Substitutions in a nanobody against a nuclear transport factor 2 family protein

The target is a nuclear transport factor 2 family protein from Gammaproteobacteria.

Target sequence: MSLEQRIARLEALEAIRQLKHRYLNACDLKQTEDIADCFAEGEVLIDYGPLGVFRERDSFVALYRELACHARVIDLHHGANPEIELLSEDEAQGRWALWYFNLDGETGATRQLGGFYQDRYRRVGGQWKIVATCFAAHSEVTRS

Starting nanobody, numbered sequentially along the chain: EVQLVESGGGLVQAGGSLRLSCVASGITISGHIMAWYRQPPGNERDWVATIAGELSFYADSVKGRFTVSRDNAKNTLYLQMNSLEPEDTATYYCWDYQEQIWGQGTLVTVSS

Predicted starting complex, target first:
């Protein structure tokens, strides 16, 4: 493997980490255009359990707007411990731990969620995009 | 006590229709994100539909045949199921996102 190929692989890994971080931050900051931009156009898989299964990004972003884009919804998503595998020059997959915290700004109630993302990524036009993301909850605590 | 109670299940012939109800008590569901799931015999729960504000979303298998709706005055979520197929046989559950609770389920059986 050439030095150029080795550098390209490291750059791809970092770009994928930045992509996932950007997605989680955009969710927390309620930046719905940035959320959409993290996903590929066309067919994707977004499987978020009780919230549903979405086959294109705009349907998910519309739900997200109704779910989270209110002042009372105060979210923080900490994605960590990524295990990212490059499958090809343009395809990758990753597993991320999630620690999620929500505060209801009107009642003071809190919710914590622990779980894992199983993601797939594709490089499209020189940019890495999410083409599949599936979340499975492992733990949840709600405090009033 | 917060509860979701489904009703309206039963036996129906293929091609028929049913309307499921999910009555909420102890909470007001106006403005909540709510969903219907179904569990076919011997299988895991599958997502069916979600309602969020004026938006509704459907699994591919039910799109065009099922309609989710809400009557805030009755604190009730509905699932209108048309053109039923044997593959729609399942126990149907409603779910409230904000409260993180499930109903008890109502059985729908679609015969050939």
């Amino acid at each position: 493997m050439s030095l150029e190929q080795r550098i390209a692989r490291l750059e791809a890994l970092e770009a994928i980490r930045q992509l996932k971080h950007r997605y989680l931050n955009a969710c927390d900051l309620k930046q719905t255009e940035d959320i959409a931009d993290c996903f590929a156009e066309g067919e994707v898989l977004i499987d978020y359990g009780p919230l549903g299964v979405f086959r294109e990004r705009d349907s998910f972003v519309a739900l997200y707007r109704e779910l989270a884009c209110h002042a009372r919804v105060i979210d923080l998503h900490h994605g960590a411990n990524p295990e990212i595998e490059l499958l090809s020059e343009d395809e990758a997959q990753g597993r991320w731990a999630l620690w999620y915290f929500n505060l209801d700004g009107e009642t003071g109630a809190t919710r914590q969620l622990g779980g894992f993302y199983q993601d797939r990524y594709r490089r499209v036009g020189g940019q890495w995009k999410i083409v599949a993301t599936c979340f499975a909850a492992h733990s949840e605590v709600t405090r009033s | 006590e917060v509860q979701l109670v489904e009703s309206g299940g039963g036996l129906v012939q293929a091609g028929g229709s049913l309307r499921l109800s999910c009555v909420a008590s102890g909470i007001t569901i106006s403005g909540h994100i709510m969903a219907w799931y179904r569990q076919p015999p011997g299988n895991e729960r599958d997502w069916v539909a979600t309602i969020a504000g004026e938006l509704s979303f459907y699994a591919d298998s039910v799109k065009g045949r099922f309609t989710v709706s809400r009557d805030n005055a009755k604190n009730t979520l509905y699932l209108q199921m048309n053109s039923l197929e044997p593959e729609d046989t399942a126990t149907y559950y409603c779910w409230d996102y904000q409260e993180q609770i499930w109903g008890q389920g109502t059985l729908v059986t679609v015969s050939s």

All structures and changes in binding described here come from computation, not measurement.

Round 1 changes the nanobody from T to Y at position 50, L to D at 55 and F to Y at 57, all in CDR2, and W to E at 95 in CDR3. T50 hydrogen-bonds to the backbone of target L51. L55 rests on target A62, F57 on target F54, S59 and L63, and W95 on target P50. The combination is predicted to impair binding, so the starting sequence remains the working design. The variant cannot be placed reliably, leaving its contacts unknown, but acids plausibly suit these nonpolar sites poorly.

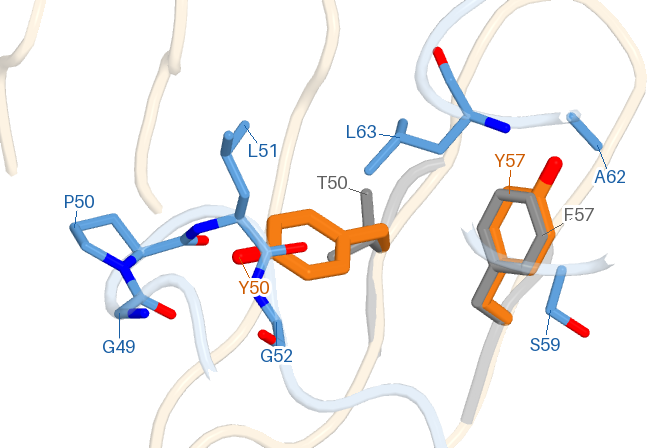
Positions 50 (T to Y) and 57 (F to Y), overlaid on the earlier pose near target L51 and L63, with old side chains gray, new ones orange and target residues blue. Dashes in these pictures mark polar contacts in a single prediction; the description keeps to bonds found in a majority of the models.

Round 2 makes one substitution, T to W at position 50, replacing the hydrogen-bond partner of the target's L51 backbone. It is predicted to be damaging and is dropped. No dependable pose emerges. Tryptophan, like tyrosine before it, is probably too large for a site so near the target's main chain.

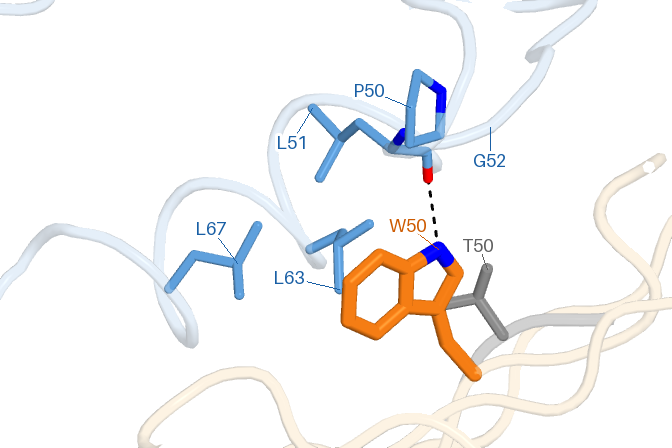
T to W at position 50, with target P50, L51, G52, L63 and L67.

Round 3 combines I to A at position 33 in CDR1, E to K at 54, S to E at 56 and Q to R at 100 in CDR3. I33 lies against target L63 and L67, while E54 and S56 have no consistent partner. Q100 hydrogen-bonds to target R111 and also touches E140. The variant scores below the working design and is discarded. Its placement is uncertain, and no single cause can be identified.

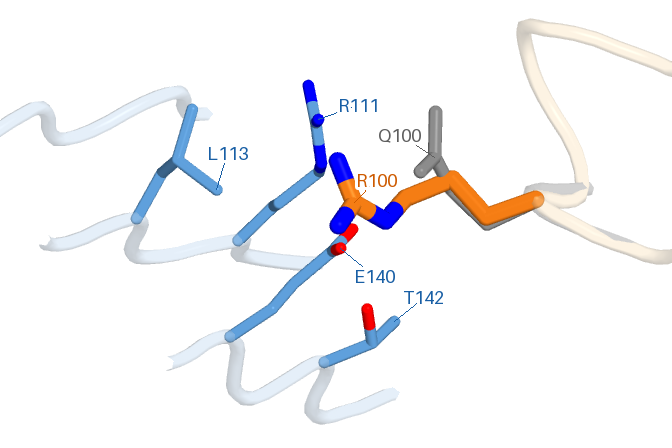
Q to R at position 100, overlaid on the earlier pose beside target R111 and E140.

Round 4 tests I to V at position 33, A to G at 52, L to N at 55 and W to L at 95. The original residues meet the target at L63 and L67, at E66, at A62 and at P50, respectively. The set is predicted to impair binding and is not kept. Without a trustworthy pose, one can only suggest that too much nonpolar surface is removed at once.

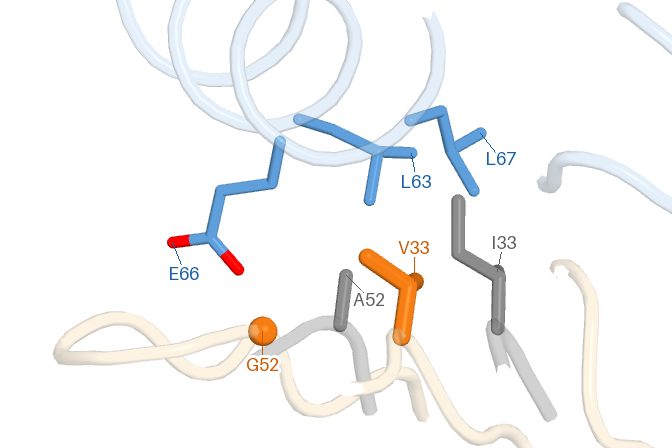
I to V at position 33 and A to G at 52, with target L63, E66 and L67.

Round 5 introduces I to H at position 33, A to Y at 35, A to K at 52 and L to F at 55. The binder's A35 only grazes target P50, and I33, A52 and L55 line the target helix running from A62 to L67. The result scores below the working design, which stands. No clear binding arrangement is predicted. Large side chains replacing both alanines may hold the surfaces apart.

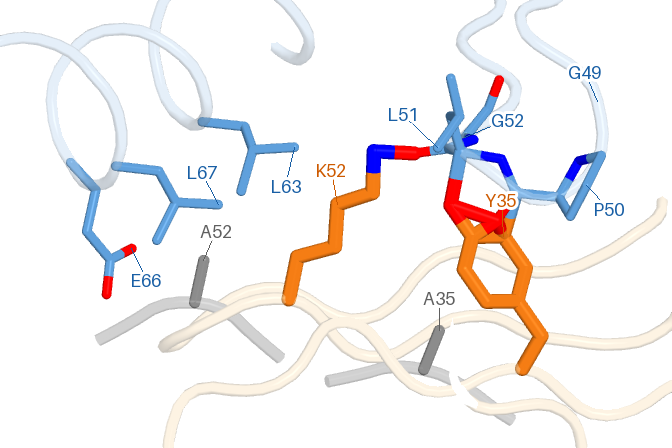
A to K at position 52 and A to Y at 35, with target P50, L51, L63 and E66.

Round 6 makes G to Q at position 53, L to V at 55, Y to E at 97 and Q to W at 100. G53 brushes target E66, and L55 touches A62. Y97 covers target L51 and L67 and, like Q100, hydrogen-bonds to R111. These substitutions are predicted to be damaging and are set aside. The pose is unresolved, though a carboxylate would be a poor neighbor for the target leucines.

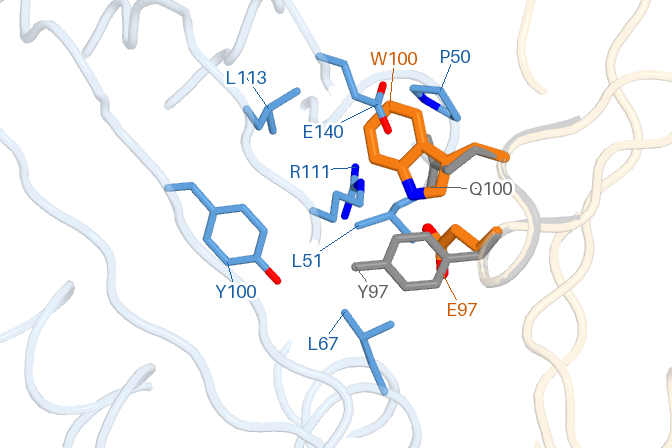
Q to W at position 100 and Y to E at 97, overlaid on the earlier pose near target L51, L67 and R111.

Round 7 tries I to L at position 33, A to I at 52, F to Y at 57 and Y to F at 97. Between them, the old residues contact target L51, F54, S59, L63, E66, L67 and R111. The variant scores below the working design and is dropped. It has no reliable pose. Side-chain character is largely preserved, so shape may be the difficulty.

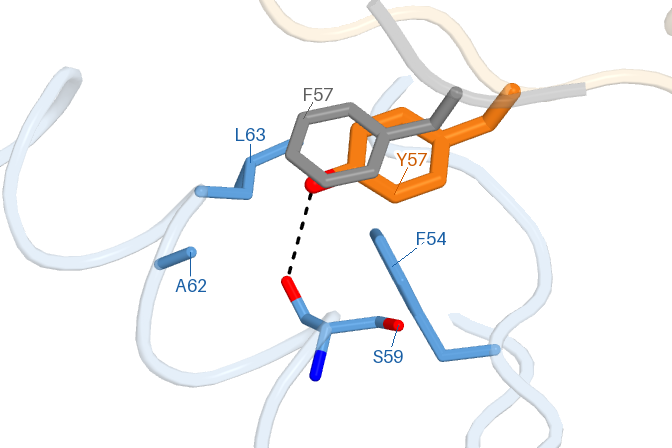
F to Y at position 57, with target F54, S59, A62 and L63.

Round 8 brings A to P at position 35, A to I at 52, G to Y at 53 and F to L at 57. A35 sits near target P50, A52 and G53 near E66, and F57 against F54, S59 and L63. The group is predicted to impair binding, and the working design is unchanged. The complex is again poorly defined. Proline could disturb the binder's strand, and added bulk could crowd the target helix.

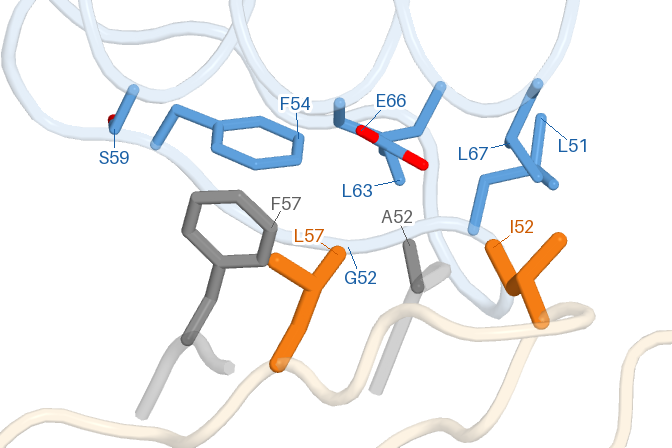
F to L at position 57 and A to I at 52, with target F54, L63, E66 and L67.

Round 9 applies S to I at position 30, I to G at 33, E to D at 99 and Q to R at 100. S30 and E99 have no lasting contacts, I33 touches target L63 and L67, and Q100 meets R111 and E140. The combination is predicted to be advantageous and becomes the working design. D99 forms a salt bridge with target R72. The binder's R100 hydrogen-bonds to target N102 and lies along R111 despite their like charges. I30 stays unengaged, and G33 only skims target L67. Elsewhere, binder Y37 and T50 lose their hydrogen bonds to the target backbone, and W47 leaves target V53. The new polar contacts may outweigh these losses, but no substitution earns individual credit.

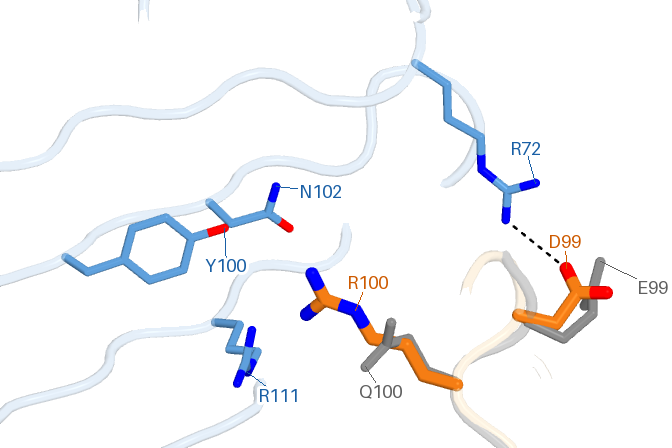
Q to R at position 100 and E to D at 99, with the old binder overlaid on the new pose near target R72, N102 and R111.

Round 10 changes A to R at position 52, G to K at 53, L to I at 55 and Y to W at 97. A52 now touches target E66 and L67, G53 grazes E66, L55 meets A62, and Y97 covers L51 and L67. The variant scores far below the working design and is discarded. No credible pose results. Positive charges might seem suited to target E66, but there may be too little room for this much bulk.

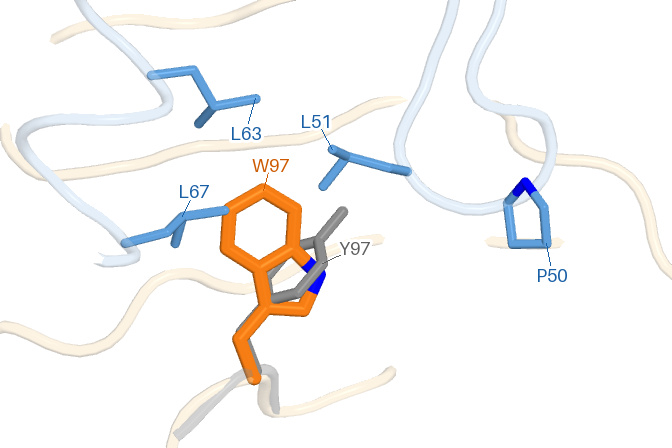
Y to W at position 97, overlaid on the earlier pose with target P50, L51, L63 and L67.

Round 11 joins L to F at position 55 and F to Y at 57 with two reversions, D to E at 99 and R to Q at 100. L55 and F57 contact target F54, S59, A62 and L63, while D99 pairs with R72 and R100 meets N102 and R111. The set is predicted to be severely damaging and is not retained. With the placement unclear, either the undone CDR3 contacts or the larger CDR2 side chains could be responsible.

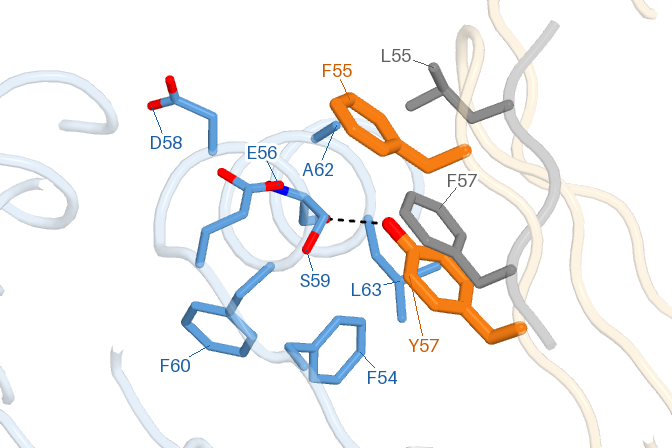
F to Y at position 57 and L to F at 55, with target F54, S59, A62 and L63.

Round 12 makes only Q to M at position 98 in CDR3. The glutamine has marginal contact with target E66, L67, H70 and R72. The substitution is predicted to improve binding and enters the working design. M98 settles against target H70 and R72. Its flexible, nonpolar side chain probably fits the histidine ring and the arginine's hydrocarbon stem better than an amide, which is costly to remove from water.

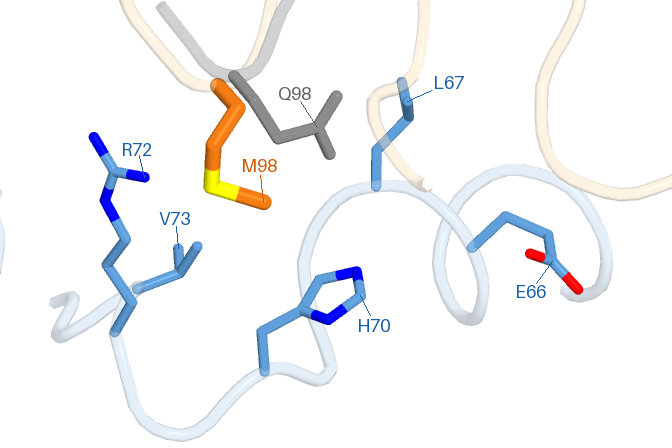
Q to M at position 98, with target E66, L67, H70, R72 and V73.

Round 13 tests G to I at position 33, G to N at 53, L to I at 55 and R to H at 100. The glycines lightly touch target L67 and E66, respectively, L55 rests on A62, and R100 lies along R111. This variant scores far below the working design and is dropped. No pose is secure enough to explain the decline.

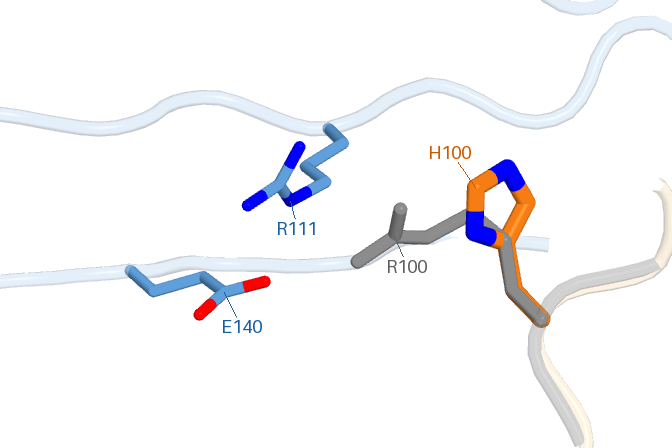
R to H at position 100, overlaid on the earlier pose beside target R111 and E140.

Round 14 combines G to K at position 53, F to E at 57, Y to M at 97 and R to D at 100. G53 is near target E66, F57 touches F54 and L63, Y97 touches L67, and R100 adjoins R111. The set is predicted to impair binding and is not carried forward. K53 lies against target E66 with a backbone hydrogen bond, and neighboring CDR2 residues gain contacts along that helix. E57 and M97 keep their predecessors' partners. D100 hydrogen-bonds to target T142 but approaches the acidic E140. That repulsion, and a charge against target F54 and L63, may cost more than the added contacts return.

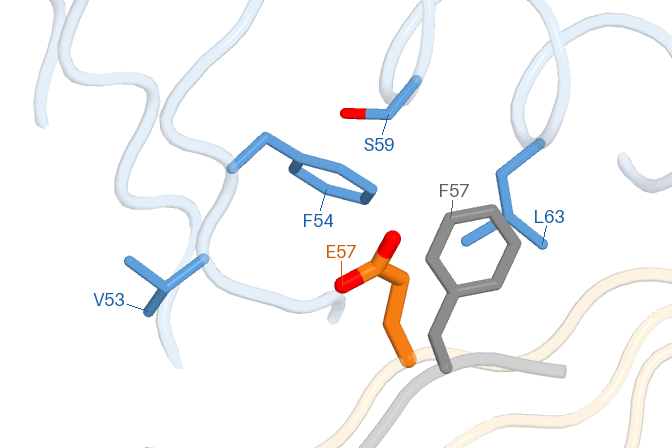
F to E at position 57, with target V53, F54, S59 and L63.

Round 15 isolates R to Y at position 100, where the arginine lies against the similarly charged target R111. The variant scores below the working design, so arginine stays. The new tyrosine keeps the contact with R111 and adds a hydrogen bond to it. These contacts do not explain the outcome, which shows that removing an apparent repulsion need not help.

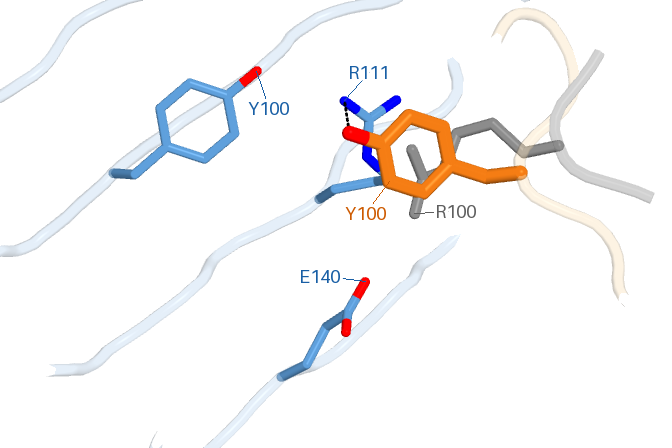
R to Y at binder position 100, with the target's Y100, R111 and E140.

Round 16 makes F to M at position 57, Y to K at 97, D to Q at 99 and R to H at 100. The outgoing residues meet the target at F54 and L63, at L67, at R72 and at R111, respectively. The combination is predicted to impair binding greatly and is discarded. Its pose is indeterminate, but it removes two aromatic rings and the charge needed for the salt bridge.

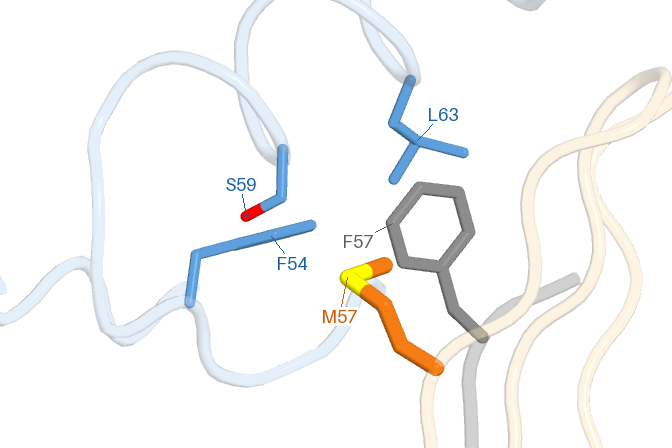
F to M at position 57, with target F54, S59 and L63.

Round 17 tries A to L at position 52, G to R at 53, F to I at 57 and D to S at 99. A52 and G53 face target E66, F57 touches F54 and L63, and D99 pairs with R72. The result scores far below the working design, which is retained. No convincing pose is found. Crowding at the helix and loss of the salt bridge are both plausible causes.

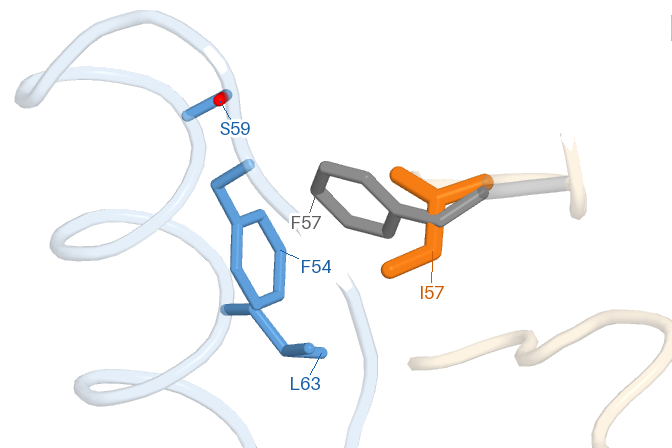
F to I at position 57, overlaid on the earlier pose with target F54, S59 and L63.

Round 18 introduces T to H at position 28 and H to N at 32 in CDR1, with E to K at 54 and S to K at 56 in CDR2. H32 brushes target R72, and the others have no persistent contacts. The set is predicted to be advantageous and becomes the working design. N32 grazes target L67, while the other new residues remain unengaged. Binder Y37 regains its hydrogen bond to the target G49 backbone, W47 returns to V53, and A52 to L67. The benefit seems indirect, perhaps through loop shape or overall charge, and cannot be assigned to one substitution.

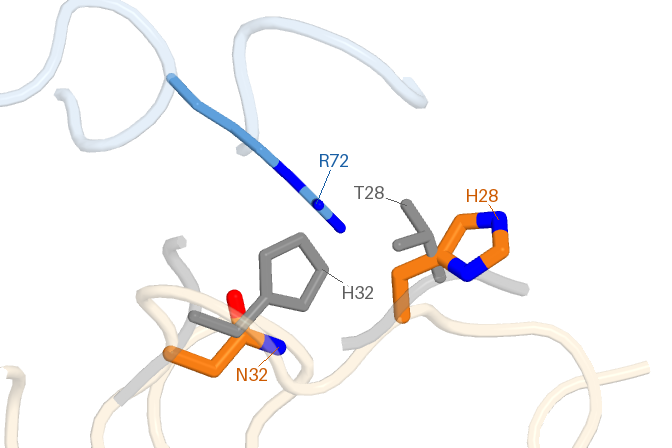
H to N at position 32 and T to H at 28, with target R72.

This working design, carrying the substitutions of rounds 9, 12 and 18, is the best overall. It scores far above the starting nanobody, although its predicted interface is only moderately certain.

Final sequence: EVQLVESGGGLVQAGGSLRLSCVASGIHIIGNGMAWYRQPPGNERDWVATIAGKLKFYADSVKGRFTVSRDNAKNTLYLQMNSLEPEDTATYYCWDYMDRIWGQGTLVTVSS

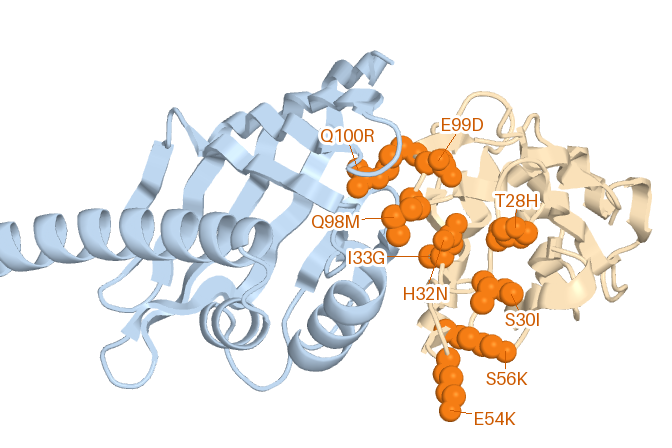
The final complex, with the target pale blue, the binder pale orange and side chains that differ from the start as orange spheres.

The predictions favor a binder that keeps its framework against the target's G49 to R55 segment. Binder Y37 and W95 supply aromatic surfaces for target P50, with Y37 also hydrogen-bonding to the G49 backbone. W47 covers target L51, G52 and V53, and D60 pairs with target R55. Position 50 suits a small residue such as threonine, which hydrogen-bonds to the target L51 backbone.

Along the target helix, the favored binder has a small A52 at E66 and L67, a nonpolar L55 at A62, an aromatic F57 at F54, S59 and L63, and Y97 over L51 and L67. These preferences are tentative, since the positions were only changed in groups. In CDR3, the predictions favor methionine at 98 against target H70, R72 and V73, aspartate at 99 for the salt bridge to target R72, and arginine at 100, which lies along target R111 and hydrogen-bonds to the target's Y100. They argue most directly against tryptophan at binder position 50 and tyrosine at 100, and more cautiously against bulk at 35, 52 and 53, charges on the nonpolar contacts at 55, 57, 95 and 97, and giving up the aspartate at 99.